Mutating a nanobody against a Bartonella phage related protein

The binder covers a largely helical surface of a phage related protein from Bartonella, where alanines and leucines lie among polar and charged side chains. The sequence shown may be just one domain of the protein.

Target: MTKQQETIALKAYERLQELFAVKADGEVIATAMRILSCGLKISQNSDDEGMSLAYGMALETVSEWALIETVKRILRGEEKTISETFFPTTCEFVRLCRDLEEGLLTTANLVRKAVLNTQAKTVKQQERRENVIPLTKTAS

Starting nanobody: QVQLVESGGGLVQPGRSLRLSCAASGYISGLLLMAWYRQAPGKQRELVASILYGGSAEYADSVKGRFTISRDNGKNTVYLQMNSLKPEDTAVYYCNVGLGEYWGQGTQVTVSS

The two are predicted to dock like this:
């Protein structure tokens, strides 16, 4: 891995943490639900106010980015574990958002740890070359 | 497996613009980070720009303000908009994913009078 690739890898983890720190607020959640309702059917007999409260409570801890990206993925038919016809349940919606966040963070963190391990080995090798005095055969 | 198809290179005059595209096929976890590199004759391959799945971008100092990287996650495609091209930008441009694991075939960009 090149030095440039190492820098990118270390920055990627930090940038994802920053991105996921911005949590979805009630207005973004309400907008996401309205958009999904245009493309998906809702099971009948749920009141609108009760649904807004339930989804608001379920989604308030996910990032705004993950919410928006998940909506796009659902509408594009890219989420194969849920219905393409019916609105996802609160549990399904939260799971999709969190799986997206956790998948990206886990991948970036594994790469970050591998880069840090490689850098630590390189420093130790340089210290060995600069500081280690080879033993001579006459020094017995 | 990931396959990368680059397009958009060509011969242009200084000061003009080009837009490079790279369409990737494969699983989404391999597409966390997409990047453009370039290699001029006799030089080492160097990073031009990179972009995360979430849209955060980084640029080499030599291209900041002139080049813009973007991506379309629905199409698994990364773009490089290159404005105000200079002769020094002449190189083969490569699409990269997986931090060097997968490379495209390269597309030639030549900037000369």
């Amino acid at each position: 891995m090149t030095k440039q690739q190492e820098t990118i890898a270390l920055k990627a983890y930090e940038r994802l943490q920053e991105l996921f720190a911005v949590k979805a607020d009630g207005e973004v959640i309400a907008t996401a639900m309205r958009i999904l309702s245009c493309g998906l059917k809702i099971s009948q007999n749920s009141d609108d106010e009760g649904m807004s409260l339930a989804y608001g409570m379920a989604l308030e801890t996910v990032s705004e980015w993950a919410l928006i990206e998940t909506v796009k993925r659902i509408l594009r038919g890219e989420e194969k574990t849920i219905s393409e016809t019916f609105f996802p349940t609160t549990c399904e919606f939260v799971r999709l958002c969190r799986d997206l966040e956790e998948g990206l963070l886990t991948t970036a963190n594994l790469v970050r740890k591998a880069v840090l391990n490689t850098q630590a080995k390189t420093v130790k090798q340089q210290e060995r070359r600069e500081n280690v005095i080879p033993l001579t055969k006459t020094a017995s | 497996q990931v396959q990368l198809v680059e397009s958009g290179g060509g011969l242009v005059q200084p000061g003009r613009s080009l837009r490079l595209s790279c369409a990737a096929s494969g699983y989404i976890s391999g597409l966390l980070l997409m990047a453009w590199y370039r290699q001029a004759p006799g030089k080492q391959r160097e990073l031009v720009a990179s972009i995360l799945y979430g849209g955060s971008a980084e640029y080499a100092d030599s291209v900041k303000g002139r080049f813009t990287i973007s991506r379309d996650n629905g199409k698994n495609t990364v773009y490089l908009q290159m404005n105000s091209l200079k002769p020094e930008d002449t190189a083969v441009y490569y699409c990269n994913v997986g931090l060097g694991e997968y490379w495209g075939q390269g597309t030639q960009v030549t900037v000369s009078s």

All structures and outcomes here come from calculation, and none has been measured in an experiment. Residues are numbered sequentially along each chain, not by an antibody scheme. Each trial mutates the best nanobody so far, called the parent.

1. What does Gly54Asp do in CDR2? The starting design cannot be placed reliably on the target, so Gly54 has no known partners. Predicted binding is weaker, and the parent stays. The variant's placement is also uncertain, leaving no contacts to explain the result.

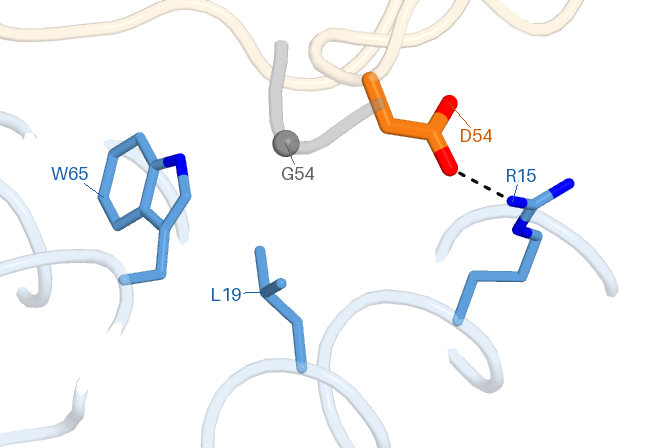
Gly54Asp near target Arg15, Leu19 and Trp65, with the old side chain gray, the new one orange and target residues blue. Dashes in these pictures mark polar contacts in a single prediction; a bond that most other predictions lack is treated as absent in the text.

2. How do Leu32Phe in CDR1 and Tyr53Arg in CDR2 fare together? Neither original residue has dependable contacts. The calculation disfavors the pair, which is dropped. The nanobody still has no settled position, and neither mutation can be singled out.

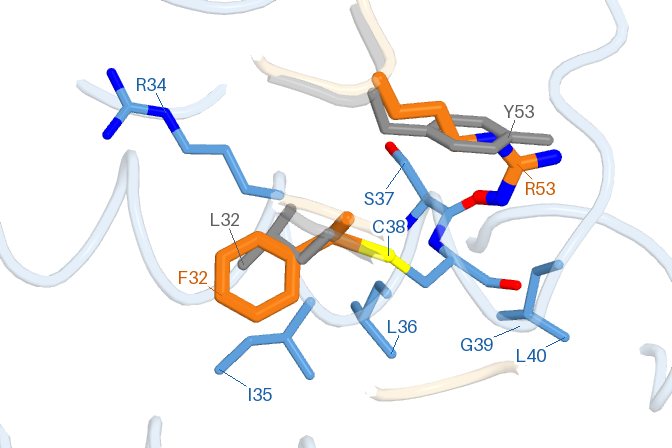
Leu32Phe and Tyr53Arg near target Arg34 through Leu40, with the old binder laid onto the new pose.

3. What follows from Ser56Trp in CDR2? The small serine has no reliably placed partner. Predicted binding is stronger, and this variant becomes the parent. Trp56 rests against target Arg15, suggesting that a broad ring against arginine's long side chain helps settle the complex.

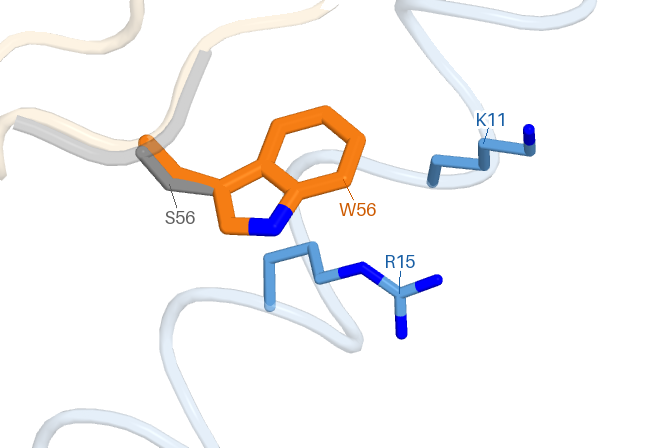
Ser56Trp with target Lys11 and Arg15.

4. How does Gly54Asp behave in this parent? The backbone of Gly54 now forms a hydrogen bond with target Trp65. The mutation is disfavored, so glycine stays. The nanobody loses its reliable placement, perhaps because the loop, in this setting, cannot easily fit a charged side chain.

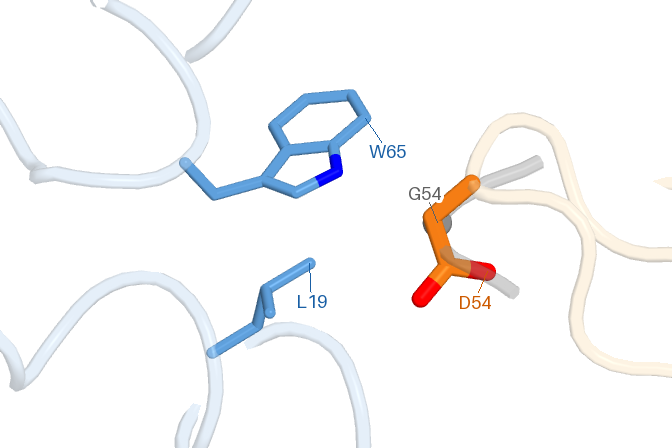
Gly54Asp with target Leu19 and Trp65.

5. What happens with Gly98Asn in CDR3? Gly98 makes no consistent contact with the target. The calculation favors the mutation, and it is carried forward. Asn98 only grazes target Thr107, while binder Tyr53 gains a hydrogen bond to target Glu69. The benefit may be indirect, since replacing glycine restricts a loop's motion.

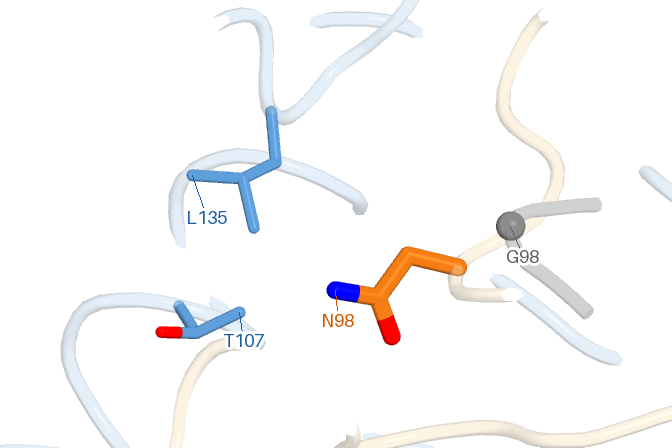
Gly98Asn with target Thr107 and Leu135.

6. Does the methyl group added by Ser29Thr matter in CDR1? Ser29 hydrogen-bonds through its backbone to target Thr107. Predicted binding strengthens, and Thr29 is kept. It preserves that bond and also meets target Leu100, Gly103 and Leu104, while binder Leu33 reaches target Ala12. The methyl probably helps cover this nonpolar stretch of helix.

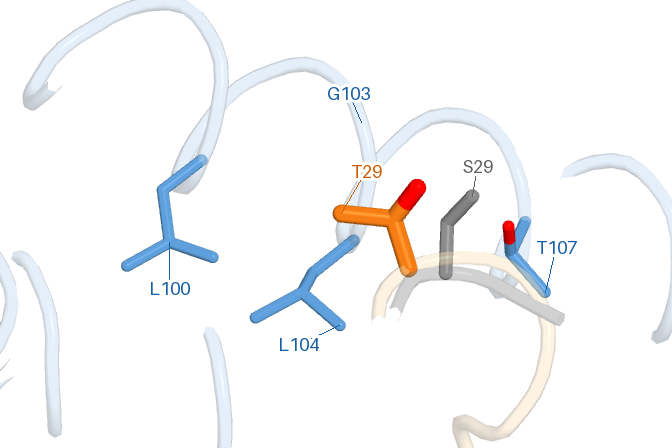
Ser29Thr with target Leu100, Gly103, Leu104 and Thr107.

7. What if Thr29Ser and Trp56Ser restore both serines? Thr29 touches target Leu100, Gly103, Leu104 and Thr107, and Trp56 lies against target Lys11 and Arg15. Predicted binding is far weaker, so the parent stands. Ser29 has no lasting contact, and Ser56 only brushes Arg15. Binder Leu32, Leu33 and Leu52 lose packing against target Ala12 or Leu16. New contacts, including a salt bridge from binder Glu58 to Arg15, apparently cannot make up for the lost nonpolar contact.

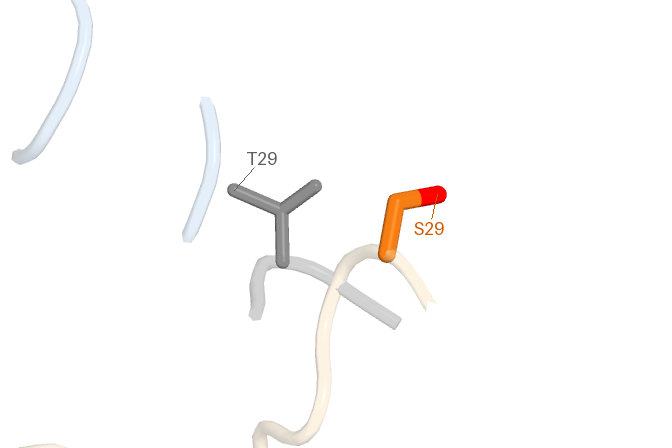
Thr29Ser, with the old binder laid onto the new pose and no target residue close enough to draw.

8. What comes of pairing Trp56Ser with Glu58Leu in CDR2? Trp56 covers target Lys11 and Arg15, and Glu58 forms a salt bridge with Lys11. The pair is heavily disfavored and is discarded. The variant cannot be positioned with confidence, plausibly because these basic residues lose an aromatic partner and an opposite charge at once.

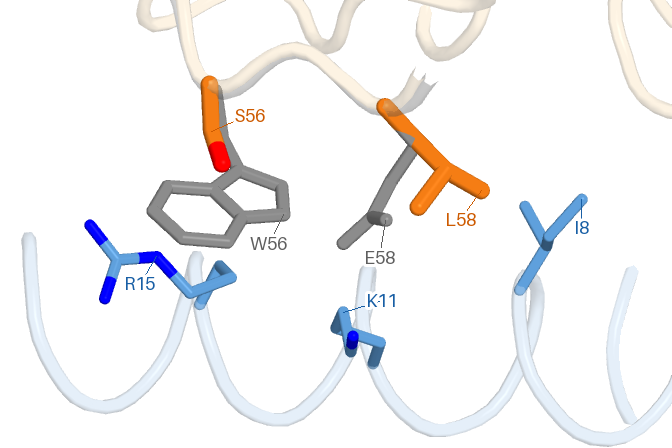
Glu58Leu and Trp56Ser with target Ile8, Lys11 and Arg15, the variant laid onto the parent's pose.

9. How about Leu32Tyr in CDR1 with Asn98Met in CDR3? Leu32 contacts target Leu16, Leu104, Thr107 and Ala108, and Asn98 now touches target Val111. Predicted binding is about the same, and the parent is retained. Tyr32 adds Val111 and hydrogen bonds to the target backbone at Ala12 and Tyr13, while Met98 meets target Gln5. Losses elsewhere, such as binder Thr29 leaving target Leu100, may cancel these gains.

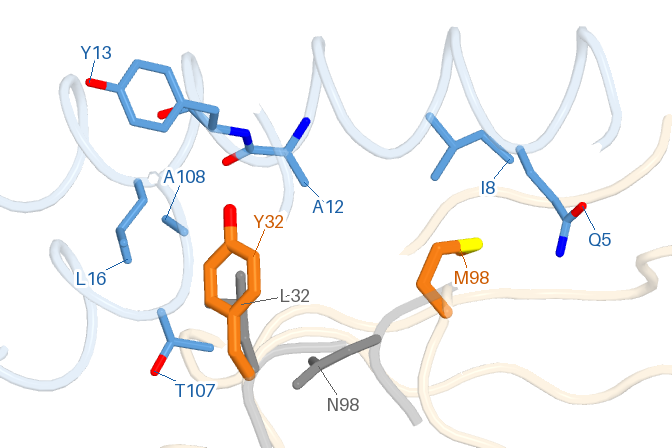
Leu32Tyr and Asn98Met with target Gln5, Ile8, Ala12, Tyr13, Leu16, Thr107 and Ala108.

10. What does Leu32Phe do alongside Tyr53Val? Leu32 sits against target Leu16, Leu104, Thr107 and Ala108. Tyr53 touches target Trp65 and Leu104 and hydrogen-bonds to Glu69. The calculation favors the pair, and both join the parent. Phe32 trades Leu104 for target Ala12, and Val53 keeps Trp65 and Leu104 but gives up Glu69. Binder Ile28 now meets Glu69, and binder Tyr27 hydrogen-bonds to target Arg73. A closer fit of CDR1 may outweigh the lost bond, though neither mutation can be credited alone.

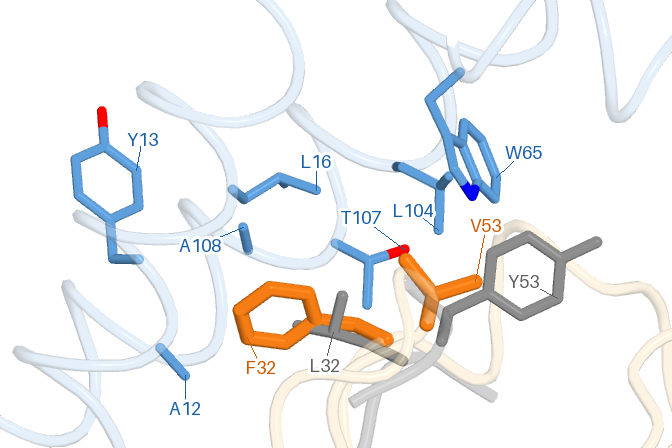
Leu32Phe and Tyr53Val with target Ala12, Tyr13, Leu16, Trp65, Leu104, Thr107 and Ala108.

11. What is the effect of Trp56Leu? The CDR2 tryptophan spans target Lys11 and Arg15. Predicted binding hardly changes, and Trp56 remains. Leu56 keeps only Arg15, but binder Phe32 and Leu52 pick up target Val111 and Leu16, respectively. Nonpolar bulk seems sufficient here, even without a ring.

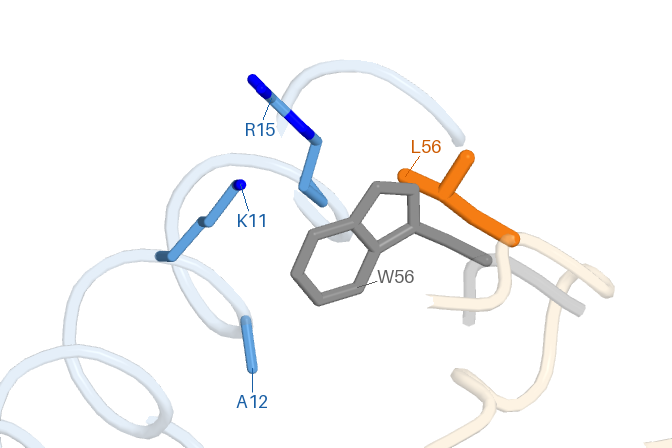
Trp56Leu with target Lys11, Ala12 and Arg15.

12. What happens when Gly54Asp accompanies Leu99Phe in CDR3? Gly54 now only skims target Leu19 and Trp65, and Leu99 contacts target Gln5 and Ala9. Predicted binding is stronger, so both mutations are carried forward. Asp54 settles against Leu19 and Trp65, while Phe99 keeps leucine's partners and adds target Ile8, as do binder Trp56 and Glu58. Better coverage of Ile8 is a plausible cause. Asp54 alone is disfavored in earlier parents, and whether it helps here or is merely tolerated is unresolved.

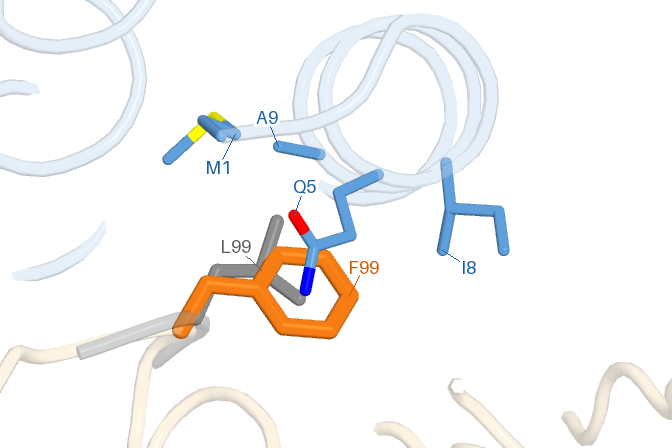
Leu99Phe with target Met1, Gln5, Ile8 and Ala9.

13. How does CDR1 respond to Tyr27Asn with Phe32Tyr? Tyr27 lies against target Arg73 and hydrogen-bonds to Glu79, while Phe32 touches target Ala12, Tyr13, Leu16, Thr107, Ala108 and Val111. The calculation shows no clear preference, and the parent stays. Asn27 has no stable partner, and Tyr32 swaps Tyr13 for target Leu104. Binder Ile28 and Thr29 also lose some packing, perhaps offset by binder Phe99 reaching target Met1 and Val111.

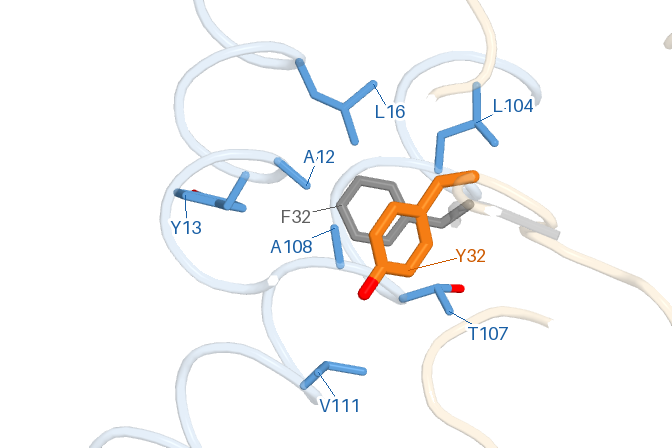
Phe32Tyr with target Ala12, Tyr13, Leu16, Leu104, Thr107, Ala108 and Val111.

14. Does the charge added by Gly30Glu matter in CDR1? Gly30 makes only glancing contact with target Thr107. Predicted binding is essentially unchanged, and glycine is kept. Glu30 touches Thr107 just as lightly, so its charge probably stays in solvent.

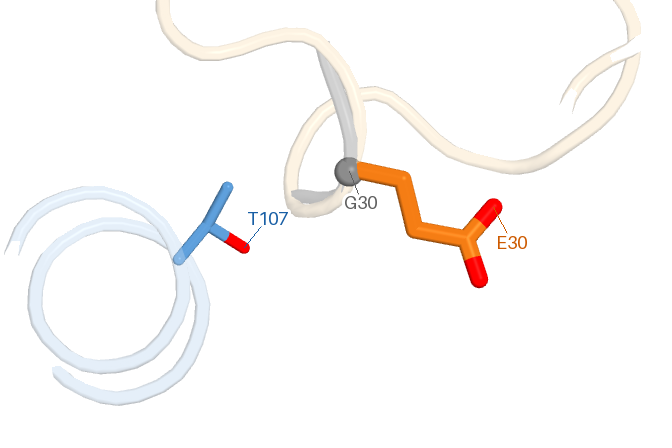
Gly30Glu with target Thr107.

15. What results from Phe32Leu with Asp54Met? Phe32 bridges target Ala12, Tyr13 and Leu16 on one helix and Thr107, Ala108 and Val111 on another, while Asp54 touches target Leu19 and Trp65. Predicted binding is much weaker, and neither mutation is kept. Leu32 misses Tyr13 and Val111, and Met54 leaves Trp65 for target Arg15 and Leu16. Binder Tyr27 loses target Arg73 and Glu79, and binder Ile28 loses target Glu69. The loops seem to shift, and either mutation could be responsible.

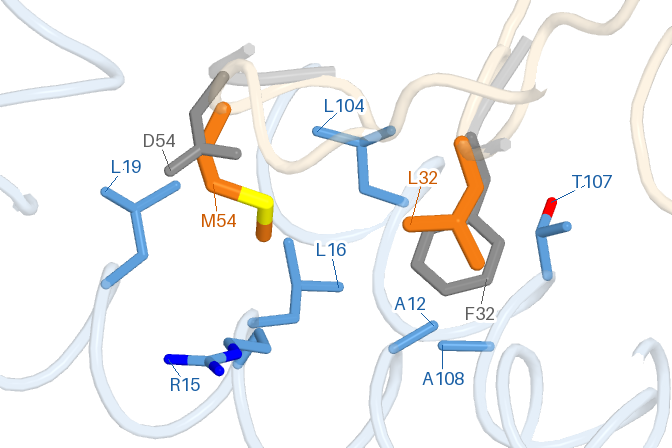
Phe32Leu and Asp54Met with target Ala12, Arg15, Leu16, Leu19, Leu104, Thr107 and Ala108.

The best design comes from trial 12 and carries Ser29Thr, Leu32Phe, Tyr53Val, Gly54Asp, Ser56Trp, Gly98Asn and Leu99Phe. Its predicted binding is far stronger than the starting nanobody's, and its interface is modelled with confidence.

Final nanobody: QVQLVESGGGLVQPGRSLRLSCAASGYITGLFLMAWYRQAPGKQRELVASILVDGWAEYADSVKGRFTISRDNGKNTVYLQMNSLKPEDTAVYYCNVNFGEYWGQGTQVTVSS

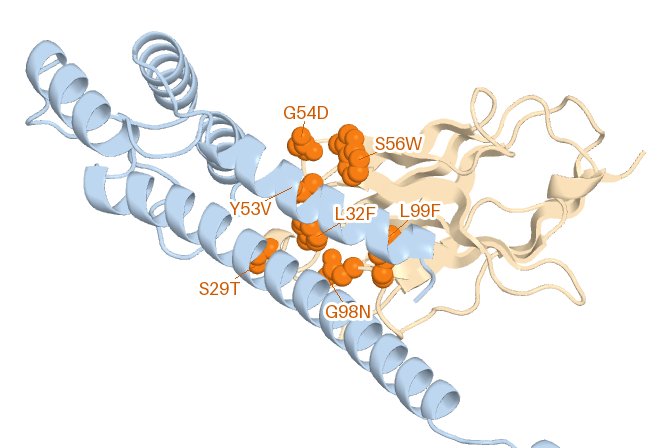
The final complex, with the target pale blue, the binder pale orange and side chains that differ from the start as orange spheres.

What does this target want from a binder? The predictions favor broad nonpolar coverage of its helices. The clearest preferences are threonine at binder position 29, against target Leu100 and Gly103, and a bulky tryptophan or leucine at 56, against target Arg15. Asparagine is also favored over glycine at 98. Support for the other mutations comes only from pairs: aromatic Phe32 between two helices with compact Val53 beside target Trp65, and Phe99 over target Ile8 with Asp54 beside target Leu19.

Polar links complete the modelled interface, joining binder Glu58 to target Lys11, framework Tyr37 to target Gln5, and the apparently replaceable binder Tyr27 to target Glu79. The predictions argue against serine at 56, against Phe32 combined with Arg53, and against Leu32 combined with Met54. Aspartate at 54 calls for caution, since it is favored only in a later parent and together with Phe99.